Target, a STAS/SEC14 domain-containing protein from Cytophagales: MSKESLYKQSNVEVSYDTDNSAIYIYWKGFVMLDDFKDAMLKALDFYTEKKALHWIIDQTERQAVHPKVNEWVLEEFYPKLLDATQKDAKMAVIVPKDVFGRFSMKNQTEGLTKKFEEMIPYQYFQSFSEVVRWLS

Starting minibinder: MSEKEEKRRELEKKVEELKKEYHRVQREIIEYLLNNGGKSPPPESTIQEFRRVTEELFDVLEELKALN

The predicted pose of the binder on its target:
């Protein structure tokens, strides 16, 4: 995996995946509201700066995100993402492997999935290898 | 010594208590899911408890961050 680290905090890392032309966002642990907002807005700036095509959201080590993230994503982030997203872009989400992680992700993202599916090919995967095949 | 430092210690203690509650509810959900083979969601009361503890934990974490 060839990634250039662009932004790193204790619970998030944003990278540019040169091989897949993707912004790669890795979440870890408990993600606070402002930390989530800052990371996502920076990721959007990097997407434009790097002329990235795809998005990869790695949630394999995520435990929880602030409950108000969904409202912010739908109201503030989604319009910006729609404006910046390249033609032919795809968004991949790598899910947690354990039963709790999958429950937690499903519980938090229920409304978001439908909105993203309306603007961009959006799919859940269990591994990075599956993502690479889908992006190719 | 300062009121701000005393408030910070109070919030840090509360974070540790809420993390323990979070993990207790997490274990309860895991046990339910494993025992039921994933056929149905956990009881609504358990889901609501998980949401409450999660929100309280994040509220305290945000308050702690704001003290800086």
């Amino acid at each position: 995996m060839s990634k250039e680290s662009l932004y790193k905090q204790s619970n998030v890392e944003v990278s540019y995946d040169t091989d897949n032309s993707a912004i790669y966002i890795y979440w870890k642990g408990f993600v606070m509201l402002d930390d989530f907002k800052d990371a996502m807005l920076k990721a959007l700036d990097f997407y434009t700066e790097k002329k990235a095509l795809h998005w990869i959201i790695d949630q394999t080590e995520r435990q929880a995100v602030h409950p108000k993230v969904n409202e912010w994503v739908l109201e503030e982030f989604y319009p910006k993402l729609l404006d910046a997203t390249q033609k032919d872009a795809k968004m991949a989400v790598i899910v947690p492997k354990d039963v709790f992680g999958r429950f937690s992700m499903k519980n938090q993202t229920e409304g978001l999935t439908k909105k993203f599916e309306e603007m961009i090919p959006y799919q859940y995967f269990q591994s990075f290898s599956e993502v690479v095949r889908w992006l190719s | 010594m300062s009121e701000k430092e005393e408030k910070r210690r109070e919030l840090e203690k509360k974070v540790e208590e809420l993390k323990k509650e979070y993990h207790r509810v997490q274990r309860e959900i895991i046990e339910y899911l494993l025992n039921n083979g994933g056929k149905s969601p956990p009881p609504e009361s358990t889901i609501q408890e998980f949401r409450r503890v999660t929100e309280e934990l994040f509220d305290v974490l945000e308050e702690l961050k704001a003290l800086n």

All structures and binding changes here were predicted by a computational model, not measured.

## Mutant 1: position 62

When E to K at position 62 was applied, binding was predicted to weaken. The binder's E62, in helix 2, had packed on target M32 and H66 and hydrogen-bonded to the backbone of target L33, close to the like charge of target D34. Lysine might have relieved that repulsion, but the mutant had no reliable pose, so its contacts could not be read. The starting design remained the baseline.

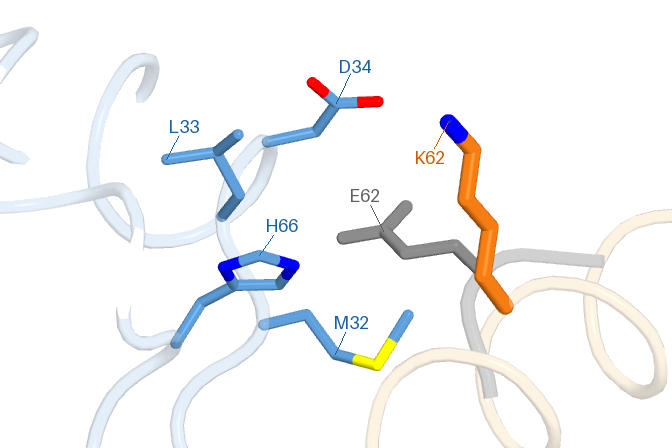
E to K at position 62 near target M32, L33, D34 and H66, with the old side chain gray, the new one orange and target residues blue. Each close-up shows one of several predicted models, with close polar atoms joined by dashes; some don't hold up in repeat predictions, and the text doesn't count them.

## Mutant 2: position 23

H to F at position 23 made the binder a better predicted binder than the baseline. In helix 1, histidine had only grazed target Q63, whereas phenylalanine packed on both Q63 and F30. A larger, nonpolar ring probably suited the target's aromatic F30. Binder K19 also reached target F30 and binder E55 reached target P67, while binder F50 left target F103. This mutant became the baseline.

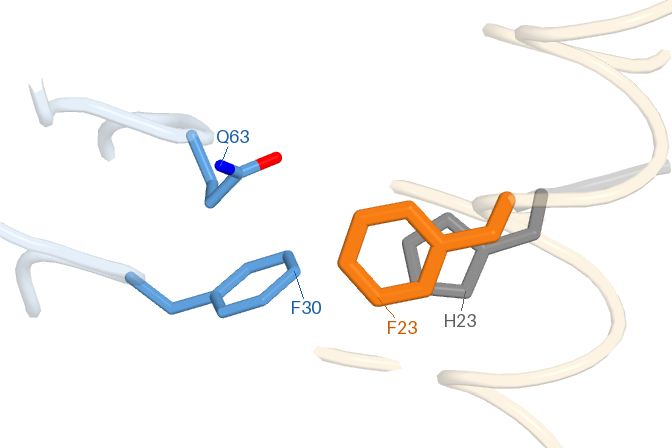
H to F at position 23, with target F30 and Q63.

## Mutant 3: positions 22 and 57

After Y to L at position 22 and L to W at position 57, the binder showed a loss in predicted affinity. Binder Y22 had packed on target F30 and A64 and hydrogen-bonded to the backbone of target Q63; binder L57 had also rested on F30. Leucine cannot make that side-chain bond, and tryptophan may have been too bulky, but no dependable pose emerged and the effects could not be separated. Both were dropped.

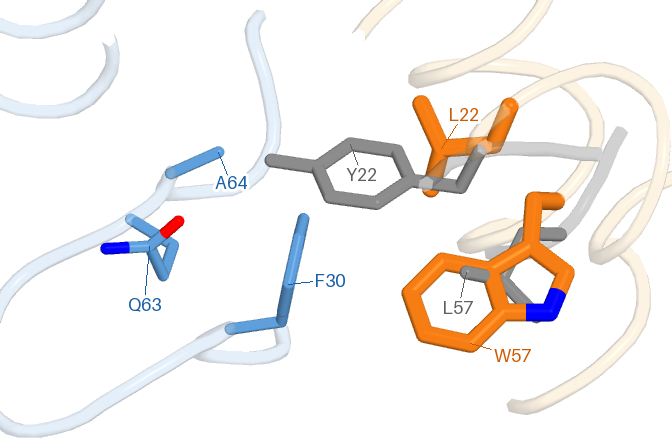
Y to L at position 22 and L to W at position 57, with target F30, Q63 and A64.

## Mutant 4: position 62

The short version for E to D at position 62: likely worse binding. Binder E62 had lain against target M32 and H66. Aspartate kept the charge on a shorter arm, which may have cost that packing in this baseline, though the model could not place the mutant with confidence. Glutamate stayed.

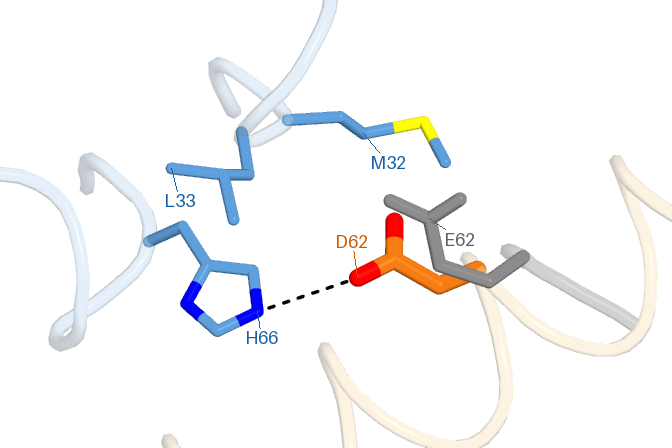
E to D at position 62, with target M32, L33 and H66.

## Mutant 5: positions 55 and 57

The mutant with E to A at position 55 and L to Y at position 57 was expected to bind far less avidly than the baseline. In helix 2, E55 had packed on target P67 and L57 on target F30. The new pose was too uncertain to interpret. Both mutants with an aromatic residue at 57 fared poorly, hinting at crowding, but each carried another substitution. The baseline stood.

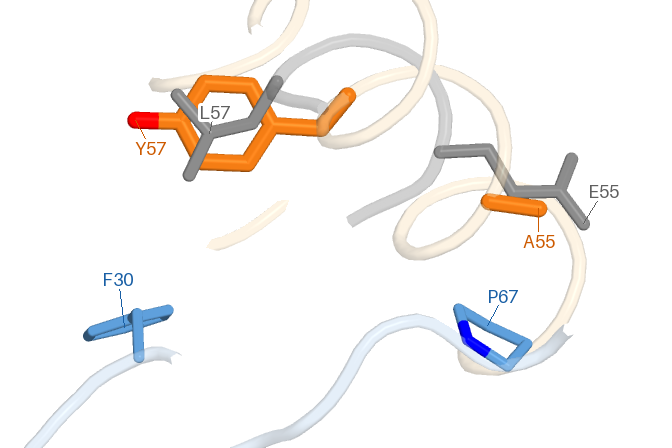
E to A at position 55 and L to Y at position 57, with target F30 and P67.

## Mutant 6: position 58

When F to L at position 58 was applied, predicted binding stayed about the same. Binder F58 had spanned two target loops, touching F30, V31, M32, A64, V65, H66 and P67. Leucine kept only F30, V65 and H66, and binder K19, F23 and E62 lost some packing too. New hydrogen bonds, from binder Y22 to target Q63 and binder D59 to target H66, may have compensated. Phenylalanine was retained.

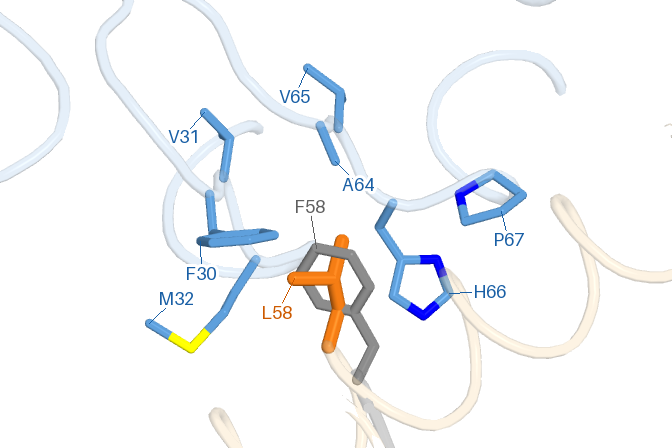
F to L at position 58, with target F30 to M32 and A64 to P67.

## Mutant 7: position 58

F to V at position 58 left the binder far less potent in the model, with no trustworthy pose. Valine is hydrophobic like leucine, but it is shorter and branches close to the backbone, so it probably could not reach far enough between the target loops that phenylalanine had bridged. It was not kept.

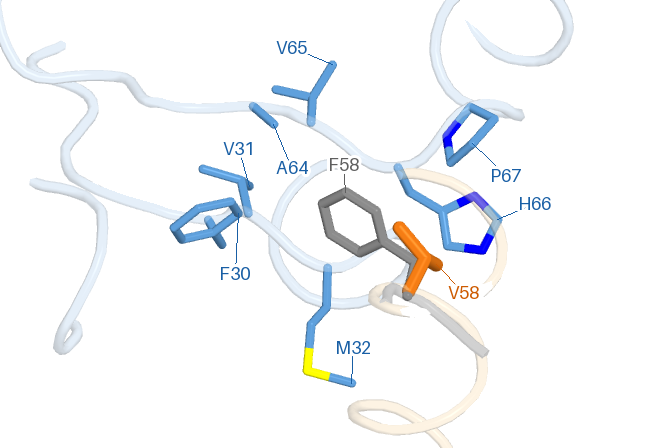
F to V at position 58, laid onto the earlier design's pose, with target F30 to M32 and A64 to P67.

## Mutant 8: position 33

After L to M at position 33, computed affinity fell below the baseline's. Both side chains packed from helix 1 onto target V99 and F103. Binder L34 lost target V99, while binder Y22 gained target F100. These shifts did not clearly explain the drop, although flexible methionine may cost more to hold in place. Leucine stayed.

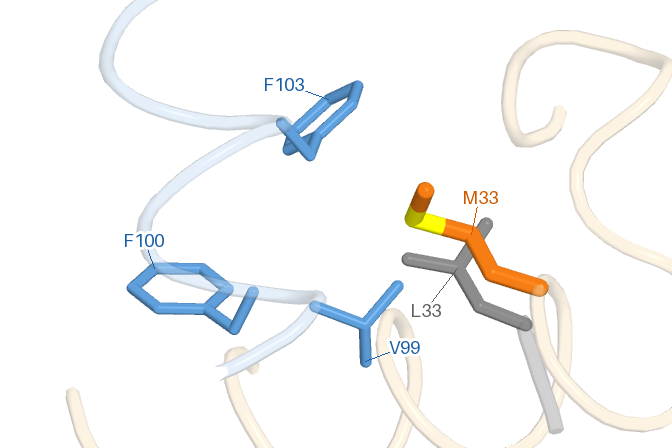
L to M at position 33, with target V99, F100 and F103.

## Mutant 9: positions 38 and 65

For G to V at position 38 with K to R at position 65, the forecast was better binding. Glycine, in the binder's loop, had made no lasting contact; valine added hydrophobic packing on target V99. Arginine, in helix 2, preserved lysine's packing on target M32 and its salt bridge with target D35. Binder E62 switched from packing on target H66 to hydrogen-bonding with it. Neither substitution was tested alone, and both entered the baseline.

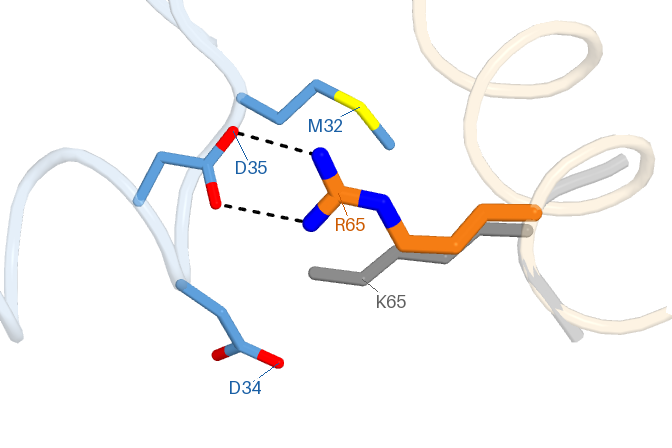
K to R at position 65, with target M32, D34 and D35.

## Mutant 10: position 26

The mutant with Q to K at position 26 was predicted to bind more avidly than the baseline. Lysine kept glutamine's packing on target F100 and added a hydrogen bond to target Q63. Its long chain apparently let it lie against the ring while its amine reached a polar partner. Binder V38 gained target R102 and F103, and binder E62 reverted to packing on target H66. K26 was carried forward.

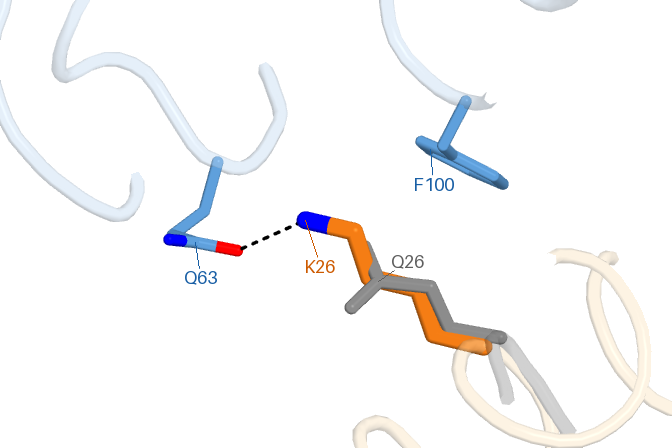
Q to K at position 26, with target Q63 and F100.

## Mutant 11: position 62

When E to D at position 62 was applied to this baseline, modelled binding strengthened. Aspartate traded glutamate's packing on target M32 and H66 for a hydrogen bond to H66. Binder Y22 gained another hydrogen bond to target Q63, while binder F58 lost target M32. The same substitution had done worse in mutant 4, before K26, V38 and R65 were present, so its value seemed to depend on the surrounding sequence. D62 joined the baseline.

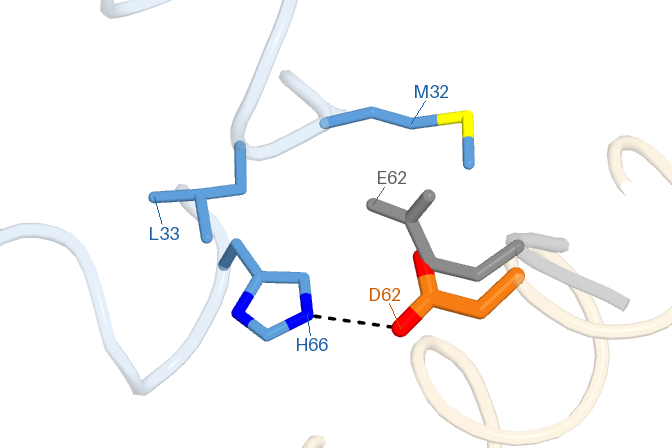
E to D at position 62, with target M32, L33 and H66.

## Mutant 12: positions 30 and 33

I to L at position 30 with L to R at position 33 rendered the binder far less potent, by prediction. Binder residue 30 moved from target V99 and F100 to F100 and F103, while residue 33 kept F103 but lost V99. Binder Y22 also lost its packing and hydrogen bonds with target Q63, despite gaining target A64. A charge on this hydrophobic patch was a plausible cause, though not an isolated one. Both were discarded.

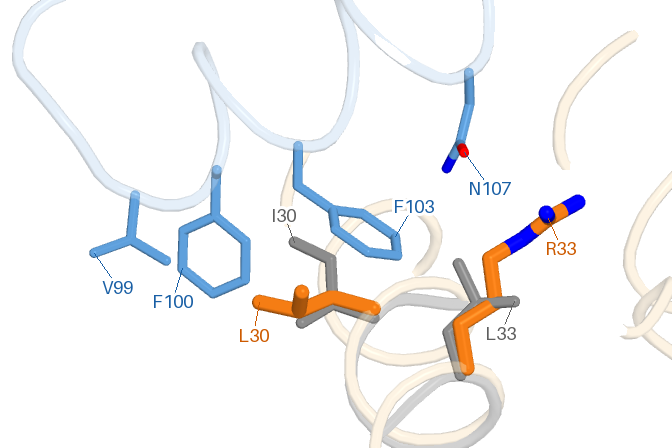
I to L at position 30 and L to R at position 33, with the old binder laid onto the new pose and target V99, F100, F103 and N107.

## Mutant 13: positions 42 and 55

After P to V at position 42 and E to L at position 55, the binder lost predicted affinity. Both positions kept their partners, target F103 and P67 respectively, and binder I29 and F58 even gained packing. The contacts did not account for the result; removing proline may have loosened the binder's loop. The baseline was unchanged.

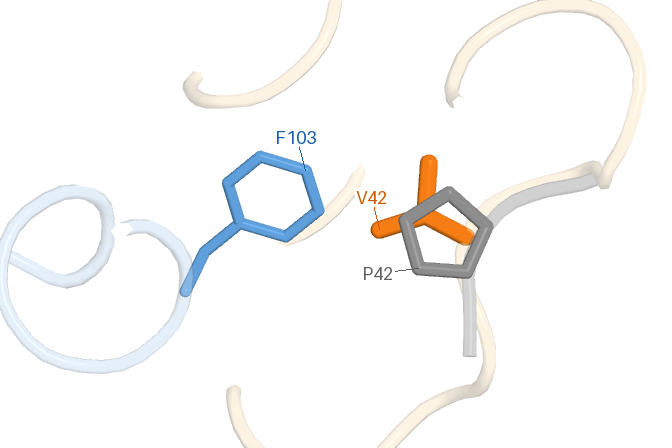
P to V at position 42, with target F103.

## Mutant 14: positions 29 and 34

In brief, I to Y at position 29 with L to F at position 34 meant likely worse binding. Tyrosine added target F103 to isoleucine's contact with target F100, but phenylalanine lost leucine's hold on target V99. Binder I30 came off V99 and F100, and binder L33 off F103. The larger rings may have disturbed helix 1's fit, outweighing a new salt bridge between binder K26 and target D98. Neither was kept.

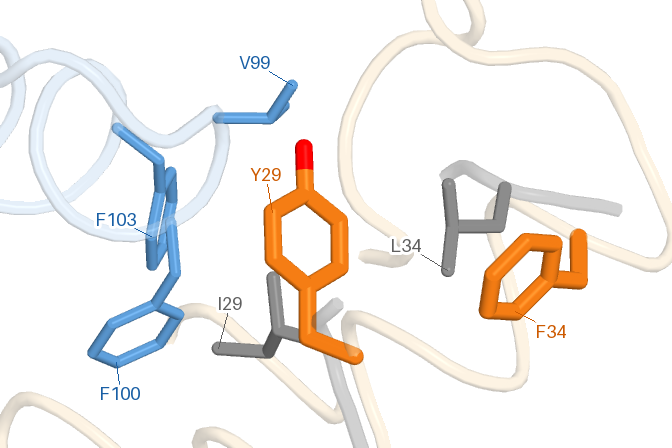
I to Y at position 29 and L to F at position 34, with target V99, F100 and F103.

## Mutant 15: positions 34 and 54

The mutant with L to K at position 34 and T to I at position 54 was expected to bind more avidly than the baseline. Lysine only brushed target V99, where leucine had packed. In helix 2, isoleucine settled on target A64, which threonine had scarcely reached. The added nonpolar contact may have helped, and position 34 may have been exposed enough to suit a charge, but their shares were unknown. Both were carried forward.

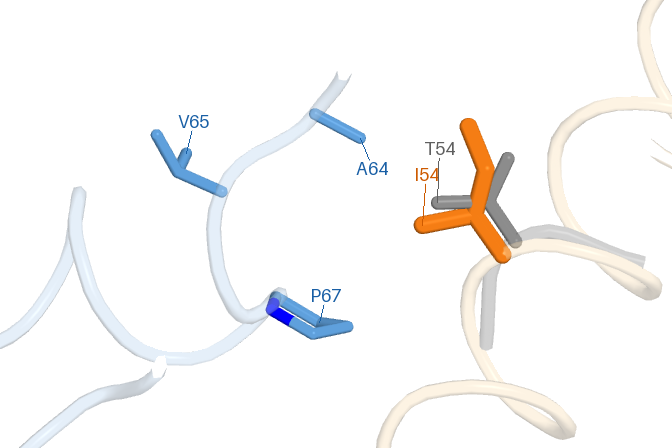
T to I at position 54, with target A64, V65 and P67.

## Mutant 16: positions 22 and 38

When Y to R at position 22 and V to I at position 38 were applied, computed binding weakened. Arginine reproduced tyrosine's packing on target F30 and Q63 and its hydrogen bonds to Q63. However, binder F23 lost both those residues, and binder K26 lost its bond to Q63. Isoleucine kept target V99 but not target K106. The losses among neighbours may have mattered more than binder I47 gaining target F103. The baseline held.

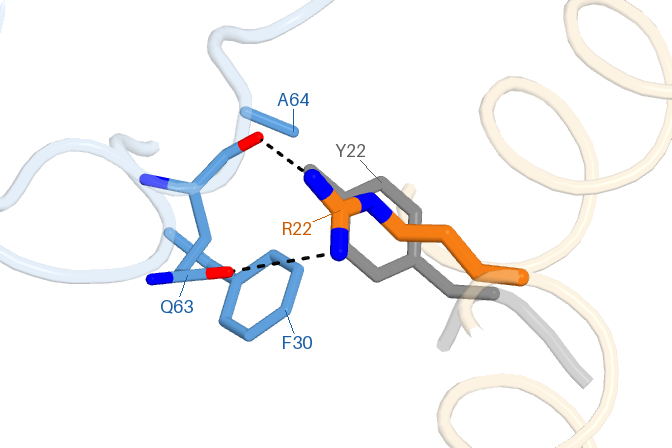
Y to R at position 22, with target F30, Q63 and A64.

## Mutant 17: position 58

F to V at position 58 made this baseline far less potent in the model, as it had the earlier one. This time a pose was available: of phenylalanine's partners, valine touched only target M32 and H66. Binder D62 lost its hydrogen bond to H66, and binder R65 its packing on M32. Binder D59 bonded to H66, as it had with leucine at 58, but that apparently could not offset so short a side chain. F58 stayed.

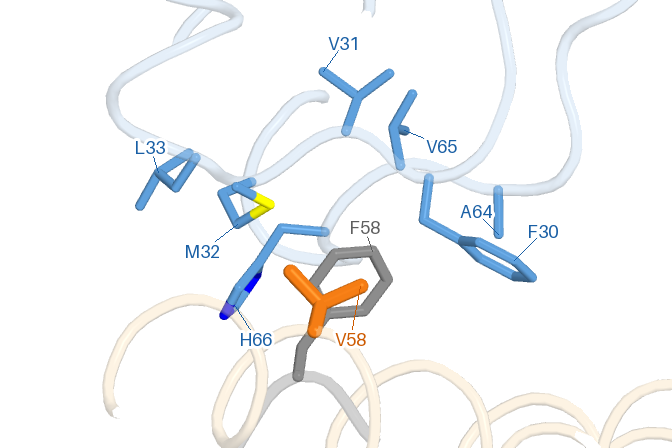
F to V at position 58, with target F30 to L33 and A64 to H66.

## Mutant 18: position 58

After F to M at position 58, the binder showed a loss in predicted affinity. Methionine reached all of phenylalanine's target partners except P67, which binder I54 picked up, but binder D62 lost its hydrogen bond to target H66. Leucine had matched an earlier baseline while touching less, so coverage alone did not explain this; methionine's flexibility may have contributed. It was not kept.

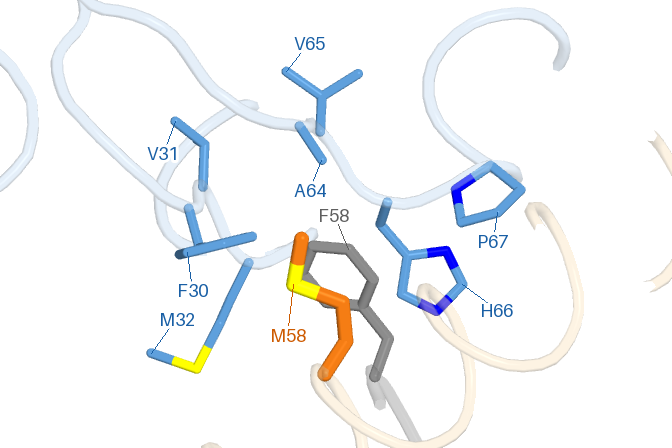
F to M at position 58, with target F30 to M32 and A64 to P67.

## What the predictions favored

Mutant 15 was the best design, with a confidently modelled interface and far better predicted binding than the start. It carried the new binder residues F23, K26, K34, V38, I54, D62 and R65.

Final sequence: MSEKEEKRRELEKKVEELKKEYFRVKREIIEYLKNNGVKSPPPESTIQEFRRVIEELFDVLDELRALN

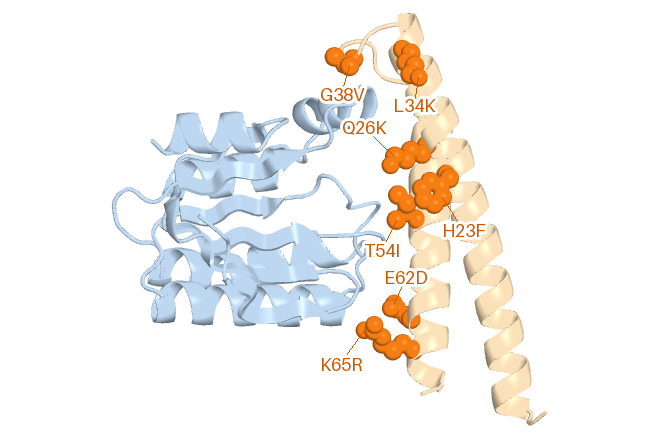
The final complex, with the target pale blue, the binder pale orange and side chains that differ from the start as orange spheres.

On the target's loops, F30 to M32 and Q63 to P67, the predictions favored a sizeable hydrophobic residue at binder position 58: phenylalanine held up, leucine matched it in the one baseline tested, methionine was worse and valine far worse. Around it, the best design packed F23 and L57 on target F30, I54 on target A64 and L61 on target M32.

On the target's helical patch of V99, F100 and F103, they favored nonpolar, mostly aliphatic packing from binder I29, I30, L33, V38 and P42, with F50 alongside. Polar contacts completed the interface: binder Y22 and K26 hydrogen-bonded to target Q63, binder R65 paired with target D35, and binder D62 bonded to target H66, an advantage seen only in the later baseline.

The predictions argued against methionine at binder position 33 and lysine at 62, despite the acidic target residue nearby. Less certainly, because these came in pairs, they discouraged replacing binder Y22 or P42, putting arginine at 33, or adding aromatic bulk at 29, 34 or 57.